Substitutions in a minibinder against a PaaI family thioesterase

The target was a PaaI family thioesterase from Bacteroidota.

Target sequence: MKKIYKPFEGHPDYQCFGCSPSNPIGLNLHFYEDDEYVMADWETKSEYQGFVNVLHGGIQSTLMDEIAAWCVSIKIGTSGVTQELNVKYLKPVRTDGQTIKLRAKLINMVKNIAYIEAELINANGDVCAKGELKYFTYPEPIAKKRLLYPGKEAFYKPSVYLKK

Starting binder sequence: RFLVELSEEEEVELVEAIIKEGKKDMVRQLAAYYVELPDARESFKKYSKESKKKIVKRAKEVAPDDEKVKELEKLAQ

Modelled complex:
Amino acid sequence: MKKIYKPFEGHPDYQCFGCSPSNPIGLNLHFYEDDEYVMADWETKSEYQGFVNVLHGGIQSTLMDEIAAWCVSIKIGTSGVTQELNVKYLKPVRTDGQTIKLRAKLINMVKNIAYIEAELINANGDVCAKGELKYFTYPEPIAKKRLLYPGKEAFYKPSVYLKK
Amino acid sequence: RFLVELSEEEEVELVEAIIKEGKKDMVRQLAAYYVELPDARESFKKYSKESKKKIVKRAKEVAPDDEKVKELEKLAQ
Repeated sequence: MKKIYKPFEGHPDYQCFGCSPSNPIGLNLHFYEDDEYVMADWETKSEYQGFVNVLHGGIQSTLMDEIAAWCVSIKIGTSGVTQELNVKYLKPVRTDGQTIKLRAKLINMVKNIAYIEAELINANGDVCAKGELKYFTYPEPIAKKRLLYPGKEAFYKPSVYLKK
Repeated sequence: RFLVELSEEEEVELVEAIIKEGKKDMVRQLAAYYVELPDARESFKKYSKESKKKIVKRAKEVAPDDEKVKELEKLAQ
């Protein structure tokens, strides 16, 4: 298991809903990896309910979309945009403070498209939702200029924006 | 998670530098970027005739038979 850092942590404009720790209404995902997966643990809160005590399906989709983007950054070494996300909701997730697990893996690359599978797993180990993503990857030099992709190395050290 | 606006001049300079390094796979990726992404496609269509001709000419020199380069040439017309 290898910790993944947030390269933009501390940057004043970094307010990503999925991953920024400075977004007061955000999901604040934290990531780690092994050879196959990018993973995250996420604590449910009642503020994210759809039906009372049930995690909103749109929040589940957002969690999977976000971890898939991190899978592209880490396993491929570029950035891009989600072209398509298909989600199957298999089991309700309670917003009872339980910690759920997200994991995503790269299935293959076809030209510029990364095919990614994501899973959302409850505290009991049940797969509660599955996502299939087509992620359009930018050529890395364009990603660096247009998306400020910081290079893969930046994900394995503290953010340069955390200066005193 | 940033999206930086580049001027046409800045983007053309970036693209020409990418193509100058000459690898077929990178040129294919670049052509697909302009052909397949709606925002990039619209930006490319609005570039000057001179900029579009430079990009297509250089892409064809590196990867003349690539399907996405051929699509990019049609888009440049």

All structures and effects came from comparing computational predictions, not from measurement.

(1) The starting binder served as the template for F2L, at a loop phenylalanine that lay against target Phe8, His11 and Leu148. Predicted binding was reduced. Leucine reached the same residues, suggesting that the flat aromatic ring suited them better than a branched side chain.

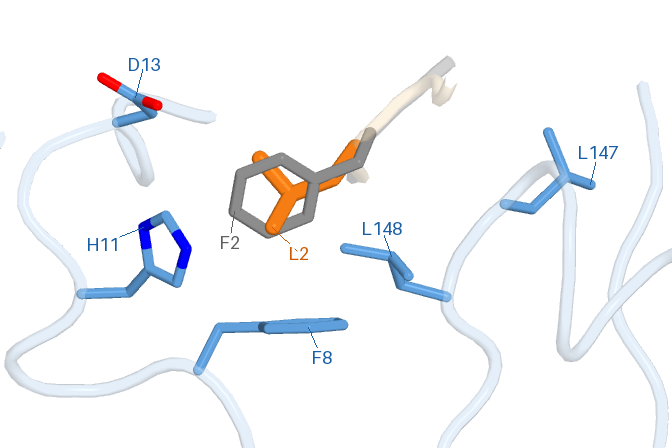
F2L, with the old side chain in gray, the new one in orange and target residues, including Phe8, His11 and Leu148, in blue. Here and below, any dashes link polar atoms that lie close in one sampled model; the text goes by what most predictions agree on, which may be fewer bonds.

(2) Y33V replaced a helix 2 tyrosine that contacted target Tyr138, Pro139 and Ile142 and hydrogen-bonded to Arg146. The design greatly underperformed in silico and could not be placed reliably on the target. Valine was probably too short to span this patch, and it lacked a hydroxyl.

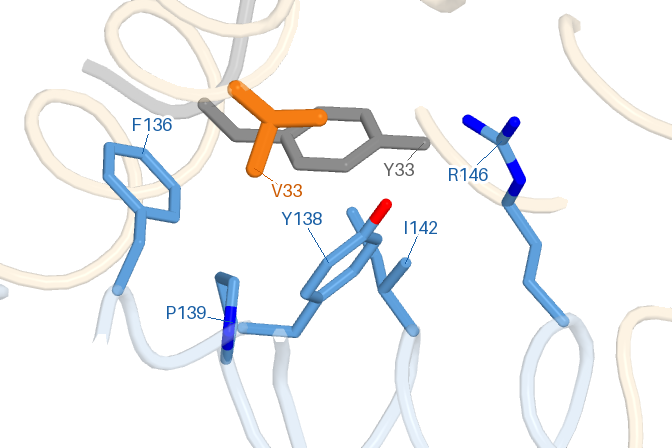
Y33V beside target Tyr138, Pro139, Ile142 and Arg146.

(3) F2Y added a hydroxyl to the ring that met target Phe8, His11 and Leu148. It was predicted to diminish binding. Tyrosine retained only Leu148, although binder Leu3 now touched target Arg146. The polar group may have been hard to accommodate near Phe8 and His11.

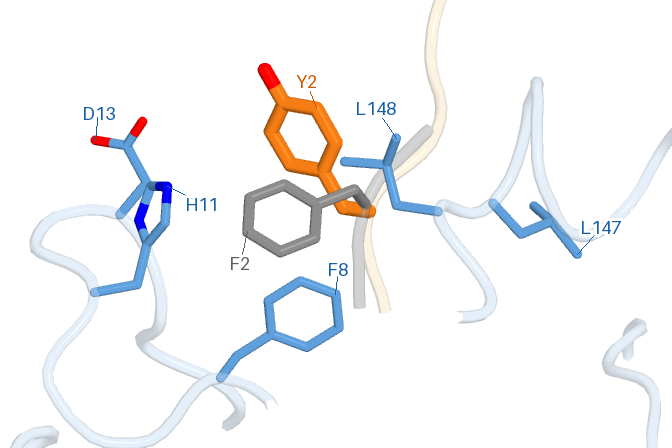
F2Y with target Phe8, His11 and Leu148.

(4) R1W replaced the N-terminal arginine, which touched target Cys16 and formed a salt bridge with Glu66. Predicted binding was essentially unchanged, and the template was retained. Tryptophan contacted target Phe8, Tyr14, Cys16, Cys19, Trp70 and Phe155, so broader packing perhaps just offset the lost charge pair.

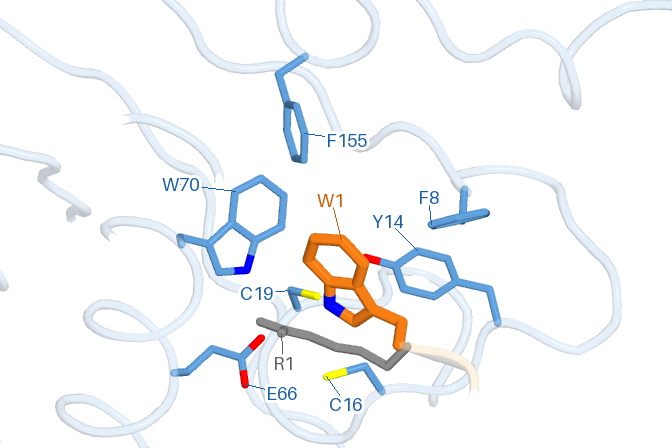
R1W among target Tyr14, Cys16, Glu66 and Trp70.

(5) V4D/L14V/L30I/A32H altered the N-terminal loop and helices 1 and 2. Binder Val4 had hydrogen-bonded through its backbone to target Arg146 and packed against Arg146 and Leu148. Binder Leu14 had met target Ile142 and Lys145, Leu30 had met Ile142, and Ala32 had grazed Asn112 and Phe136. Predicted binding was sharply reduced, with no dependable complex. Placing a charge beside Leu148 was one plausible cause, but no substitution was isolated.

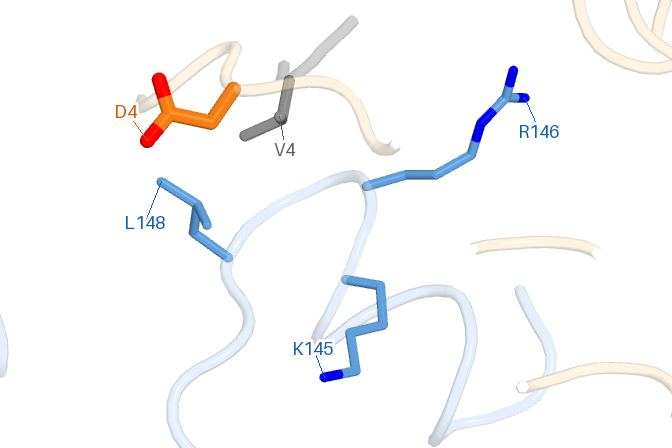
V4D with target Lys145, Arg146 and Leu148.

(6) Q29Y changed a helix 2 glutamine that touched target Asn112 and Pro139, its backbone hydrogen-bonding to Asn112. The design underperformed in silico. Tyrosine kept these interactions and added packing and hydrogen bonds with target Thr137 and Tyr138, while binder Arg28 left target Lys111. These richer contacts did not explain the decline.

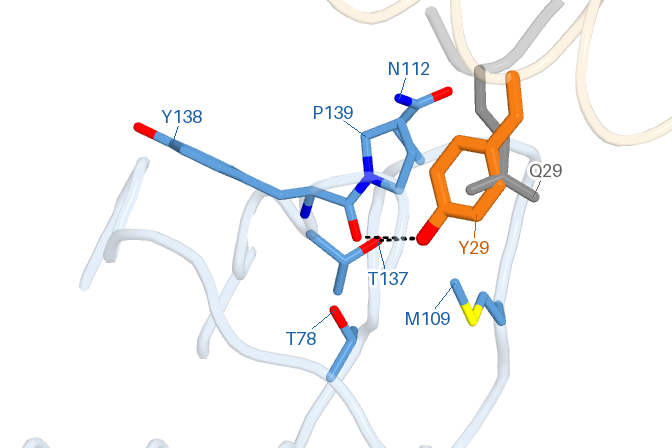
Q29Y near target Asn112, Thr137, Tyr138 and Pro139.

(7) In M26Y, tyrosine replaced a helix 2 methionine resting on target Pro139 and Pro141. The substitution was predicted to diminish binding severely, and the binder's placement became uncertain. A rigid ring may have fitted the prolines less readily than flexible methionine.

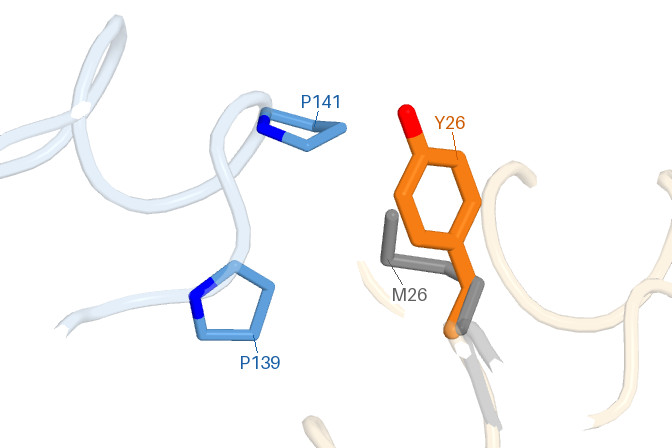
M26Y beside target Pro139 and Pro141.

(8) L37F enlarged the leucine just after helix 2, which packed against target Phe136 and Tyr138. Predicted binding was greatly reduced, and no reliable arrangement emerged. Despite its aromatic neighbors, the site apparently could not accommodate the larger ring.

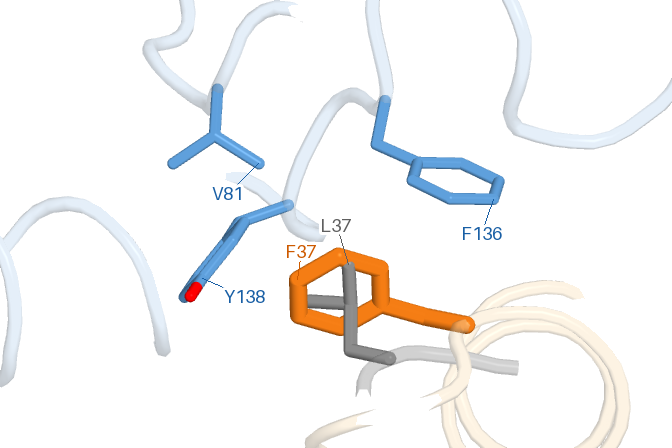
L37F with target Val81, Phe136 and Tyr138.

(9) M26A shortened the methionine lying on target Pro139 and Pro141. This design underperformed the template in silico. Alanine made no persistent contact, and binder Arg28, Gln29 and Leu30 lost packing, although Leu14 gained target Pro141. Together with M26Y, this suggested a need for both reach and flexibility.

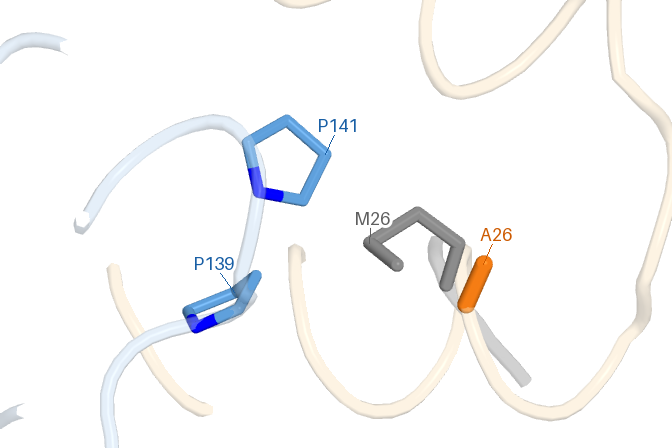
M26A with target Pro139 and Pro141.

(10) Y47L changed a binder loop residue that had no sustained contact with the target. Predicted binding was improved, and the design became the template. Leucine likewise stayed off the interface, and the salt bridge from binder Glu11 to target Arg146 disappeared. The contacts left the gain unexplained.

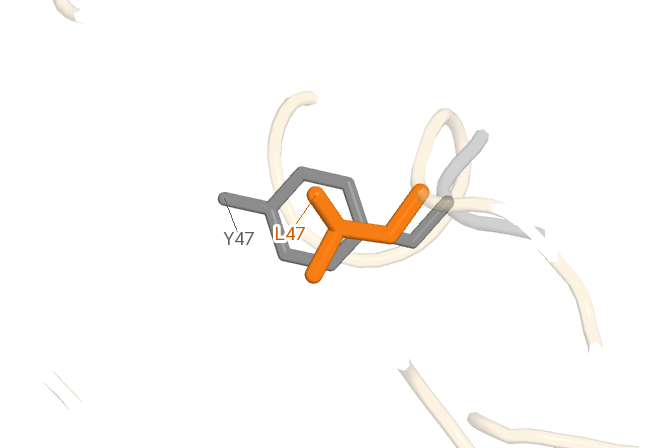
Y47L, with no target residue close enough to draw.

(11) I18F replaced a helix 1 isoleucine seated against target Pro141 and Ile142. In silico, the design underperformed by a wide margin. Phenylalanine contacted Pro139 and Pro141 but not Ile142. Binder Met26 lost Pro141 and Arg28 lost its hydrogen bond to target Asn112, suggesting that the ring crowded helix 2.

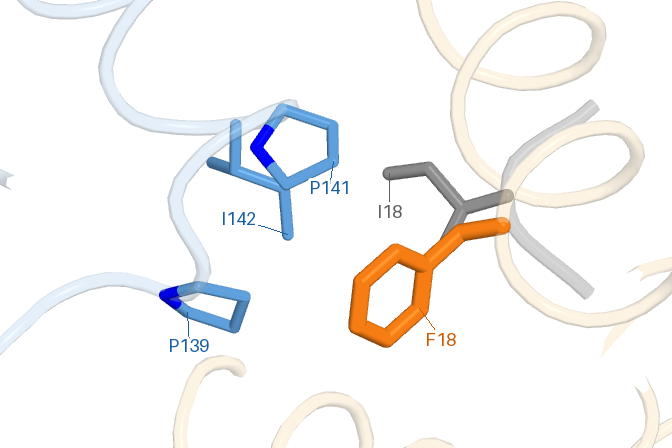
I18F near target Pro139, Pro141 and Ile142.

(12) A32V enlarged a helix 2 alanine that only brushed target Asn112 and Phe136. It was predicted to boost binding and joined Y47L in the template. Valine packed against both residues, probably filling a small gap. This apparently outweighed the loss of binder Arg28's contacts with target Lys111 and Asn112, and of Glu36's with Phe136.

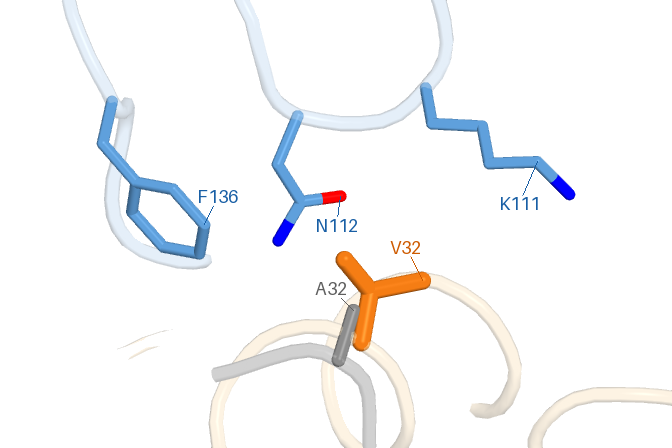
A32V beside target Lys111, Asn112 and Phe136.

(13) K53E reversed a charge on helix 4, at a position without lasting target contact. Predicted binding was effectively unchanged, and the substitution was not kept. Glutamate also stayed clear of the target, which probably explained the neutral result, although binder Arg28 regained target Lys111.

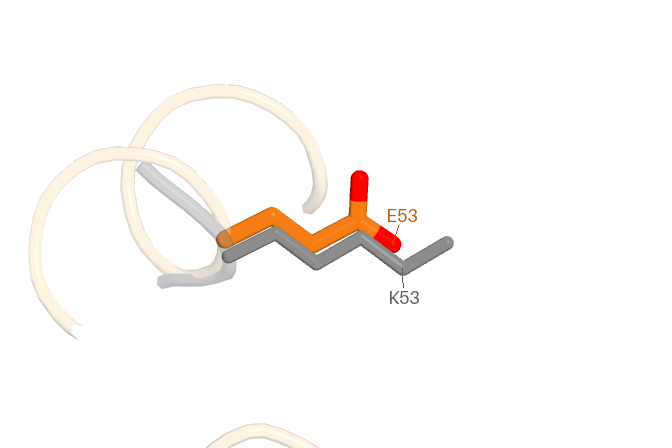
K53E, with no target residue in drawing range.

(14) L6D put aspartate in place of a loop leucine that lay against target Arg146. A large reduction in predicted binding followed. Aspartate touched target Lys145 instead, without a salt bridge, and binder Glu36 regained target Phe136. Nonpolar packing along the arginine seemed more valuable here than an opposite charge.

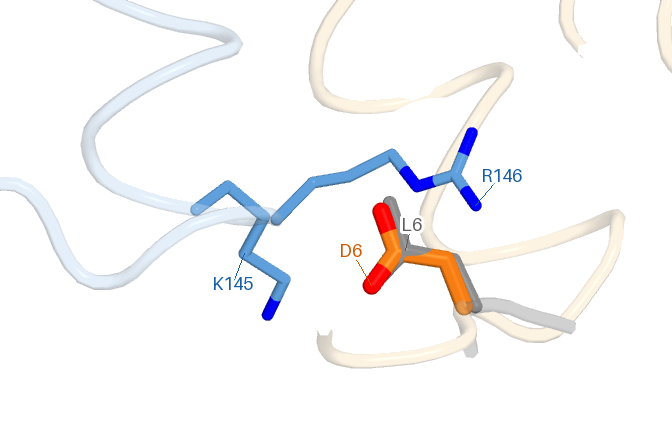
L6D with target Lys145 and Arg146.

(15) R1H/K45L/S51D/K68A changed the N terminus and helices 3 to 5. In the current template, binder Arg1 hydrogen-bonded to target Tyr135 and the Gly80 backbone. Binder Lys68 skimmed target Lys111, while Lys45 and Ser51 made no stable contact. The design outperformed the template in silico and replaced it. His1 packed against target Tyr14, Cys16 and Cys19, the other new residues stayed off the interface, and binder Glu36 gained a salt bridge to Lys111. Either interaction could have helped, but no single substitution could be credited.

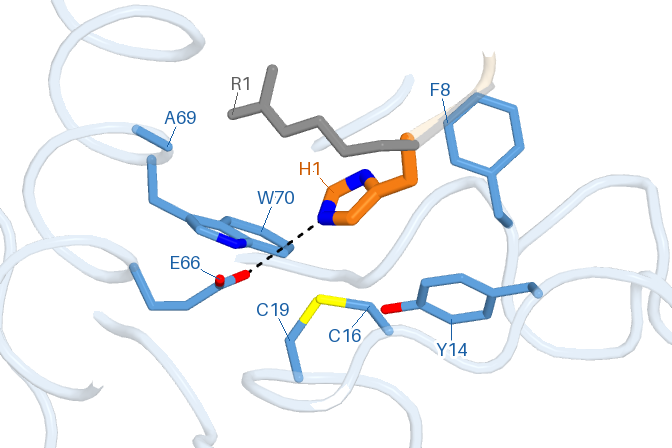
R1H among target Tyr14, Cys16, Cys19 and Trp70.

(16) Y33Q exchanged the tyrosine that covered target Tyr138, Pro139 and Ile142 and hydrogen-bonded to Arg146. It was predicted to diminish binding greatly. Glutamine touched only target Phe136 and Tyr138. Binder Val4 lost a hydrogen bond to Arg146 and Leu6 lost its packing there, although Glu11 recovered its salt bridge. As with Y33V, losing the ring and its reach to Arg146 was the likely cause.

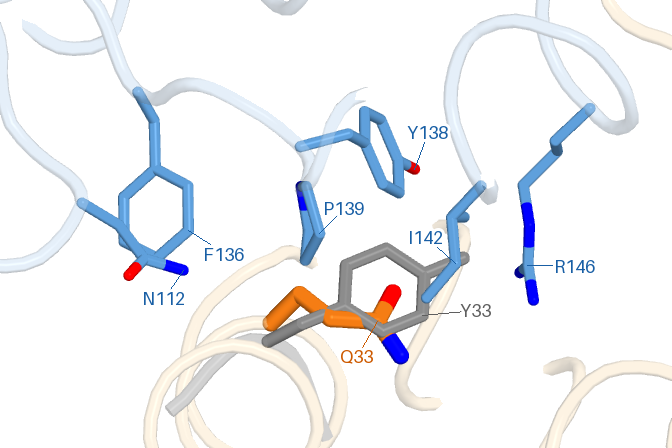
Y33Q near target Phe136, Tyr138, Pro139 and Arg146.

(17) V4T/I18L/Q29Y/V32P altered binder Val4 (on target Arg146 and Leu148), Ile18 (on Pro141 and Ile142), Gln29 (on Asn112 and Pro139) and Val32 (on Lys111, Asn112 and Phe136). Predicted binding was strongly reduced. Thr4 preserved the backbone hydrogen bonds, but Leu18 lost Ile142, Tyr29 lost Pro139, Pro32 kept only Asn112, and binder Glu36's salt bridge broke. Proline may have distorted helix 2, though Q29Y had also been unfavorable alone.

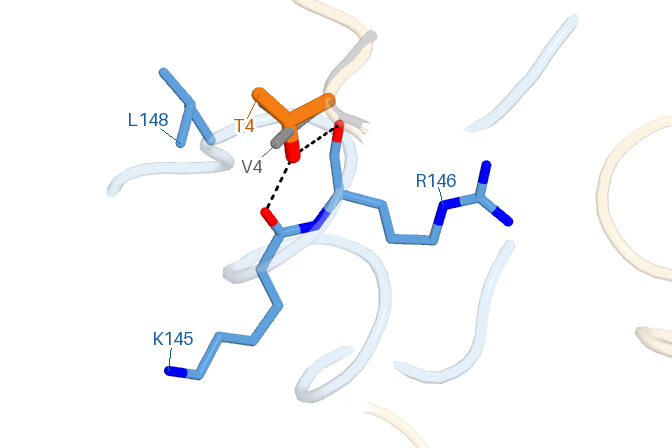
V4T beside target Lys145, Arg146 and Leu148.

(18) L3Y/L6N/L14I/Y33V changed binder Leu3 (lightly touching target Arg146 and Leu147), Leu6 (on Arg146), Leu14 (on Pro141, Ile142 and Lys145) and Tyr33 (on Tyr138, Pro139, Ile142 and Arg146). The design underperformed severely in silico, with no well-defined binding mode. Y33V had behaved similarly alone and may have sufficed, leaving the other effects unresolved.

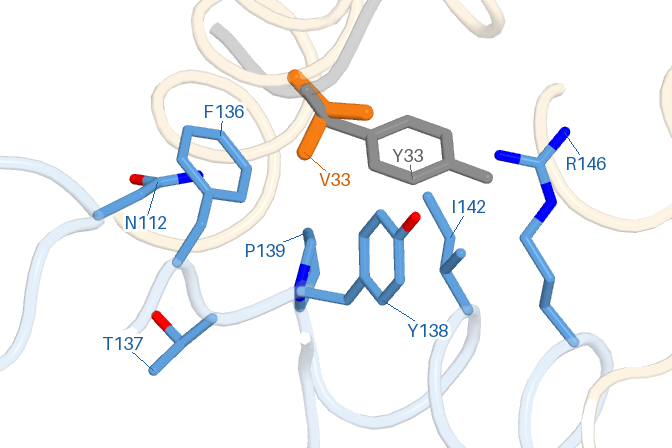
Y33V with target Phe136, Tyr138, Pro139, Ile142 and Arg146.

Design 15 was the best overall. It carried R1H/A32V/K45L/Y47L/S51D/K68A, had a confidently modelled interface and far outperformed the starting binder in silico.

Final binder sequence: HFLVELSEEEEVELVEAIIKEGKKDMVRQLAVYYVELPDARESFLKLSKEDKKKIVKRAKEVAPDDEAVKELEKLAQ

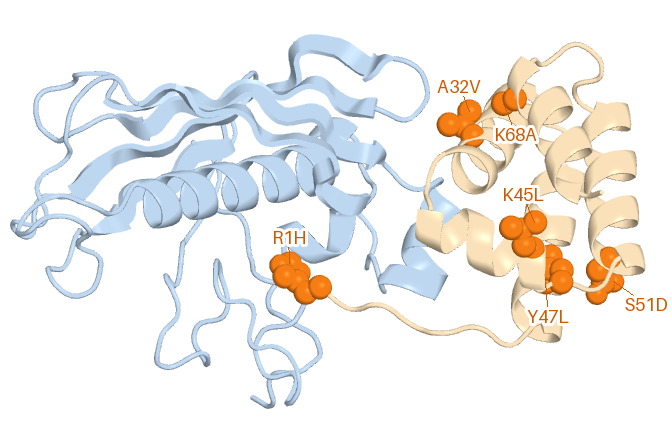
The final complex, with the target in pale blue, the binder in pale orange and side chains differing from the start as orange spheres.

The predictions favored close, largely nonpolar packing along target residues Phe136 to Leu148. In the binder's N-terminal loop, this meant phenylalanine at position 2, backbone hydrogen bonds from Val4 to target Arg146, and leucine at 6 against the same arginine. Position 1 was more permissive, accommodating arginine, tryptophan or, alongside other substitutions, histidine. Binder Leu14, Ile18 and flexible Met26 covered the patch formed by target Pro139, Pro141 and Ile142, while Tyr33 linked that patch to Arg146. Around target Phe136, the models preferred valine to alanine at binder position 32 and leucine to phenylalanine at 37. Nearby, binder Gln29 and Glu36 made polar contacts with target Asn112 and Lys111, respectively.

The predictions disfavored aromatic rings at binder positions 18, 26, 29 and 37, smaller side chains at 26 and 33, leucine or tyrosine at 2, and aspartate at 6. Modest enlargement where the binder scarcely reached the target fared better than added bulk where it already fitted.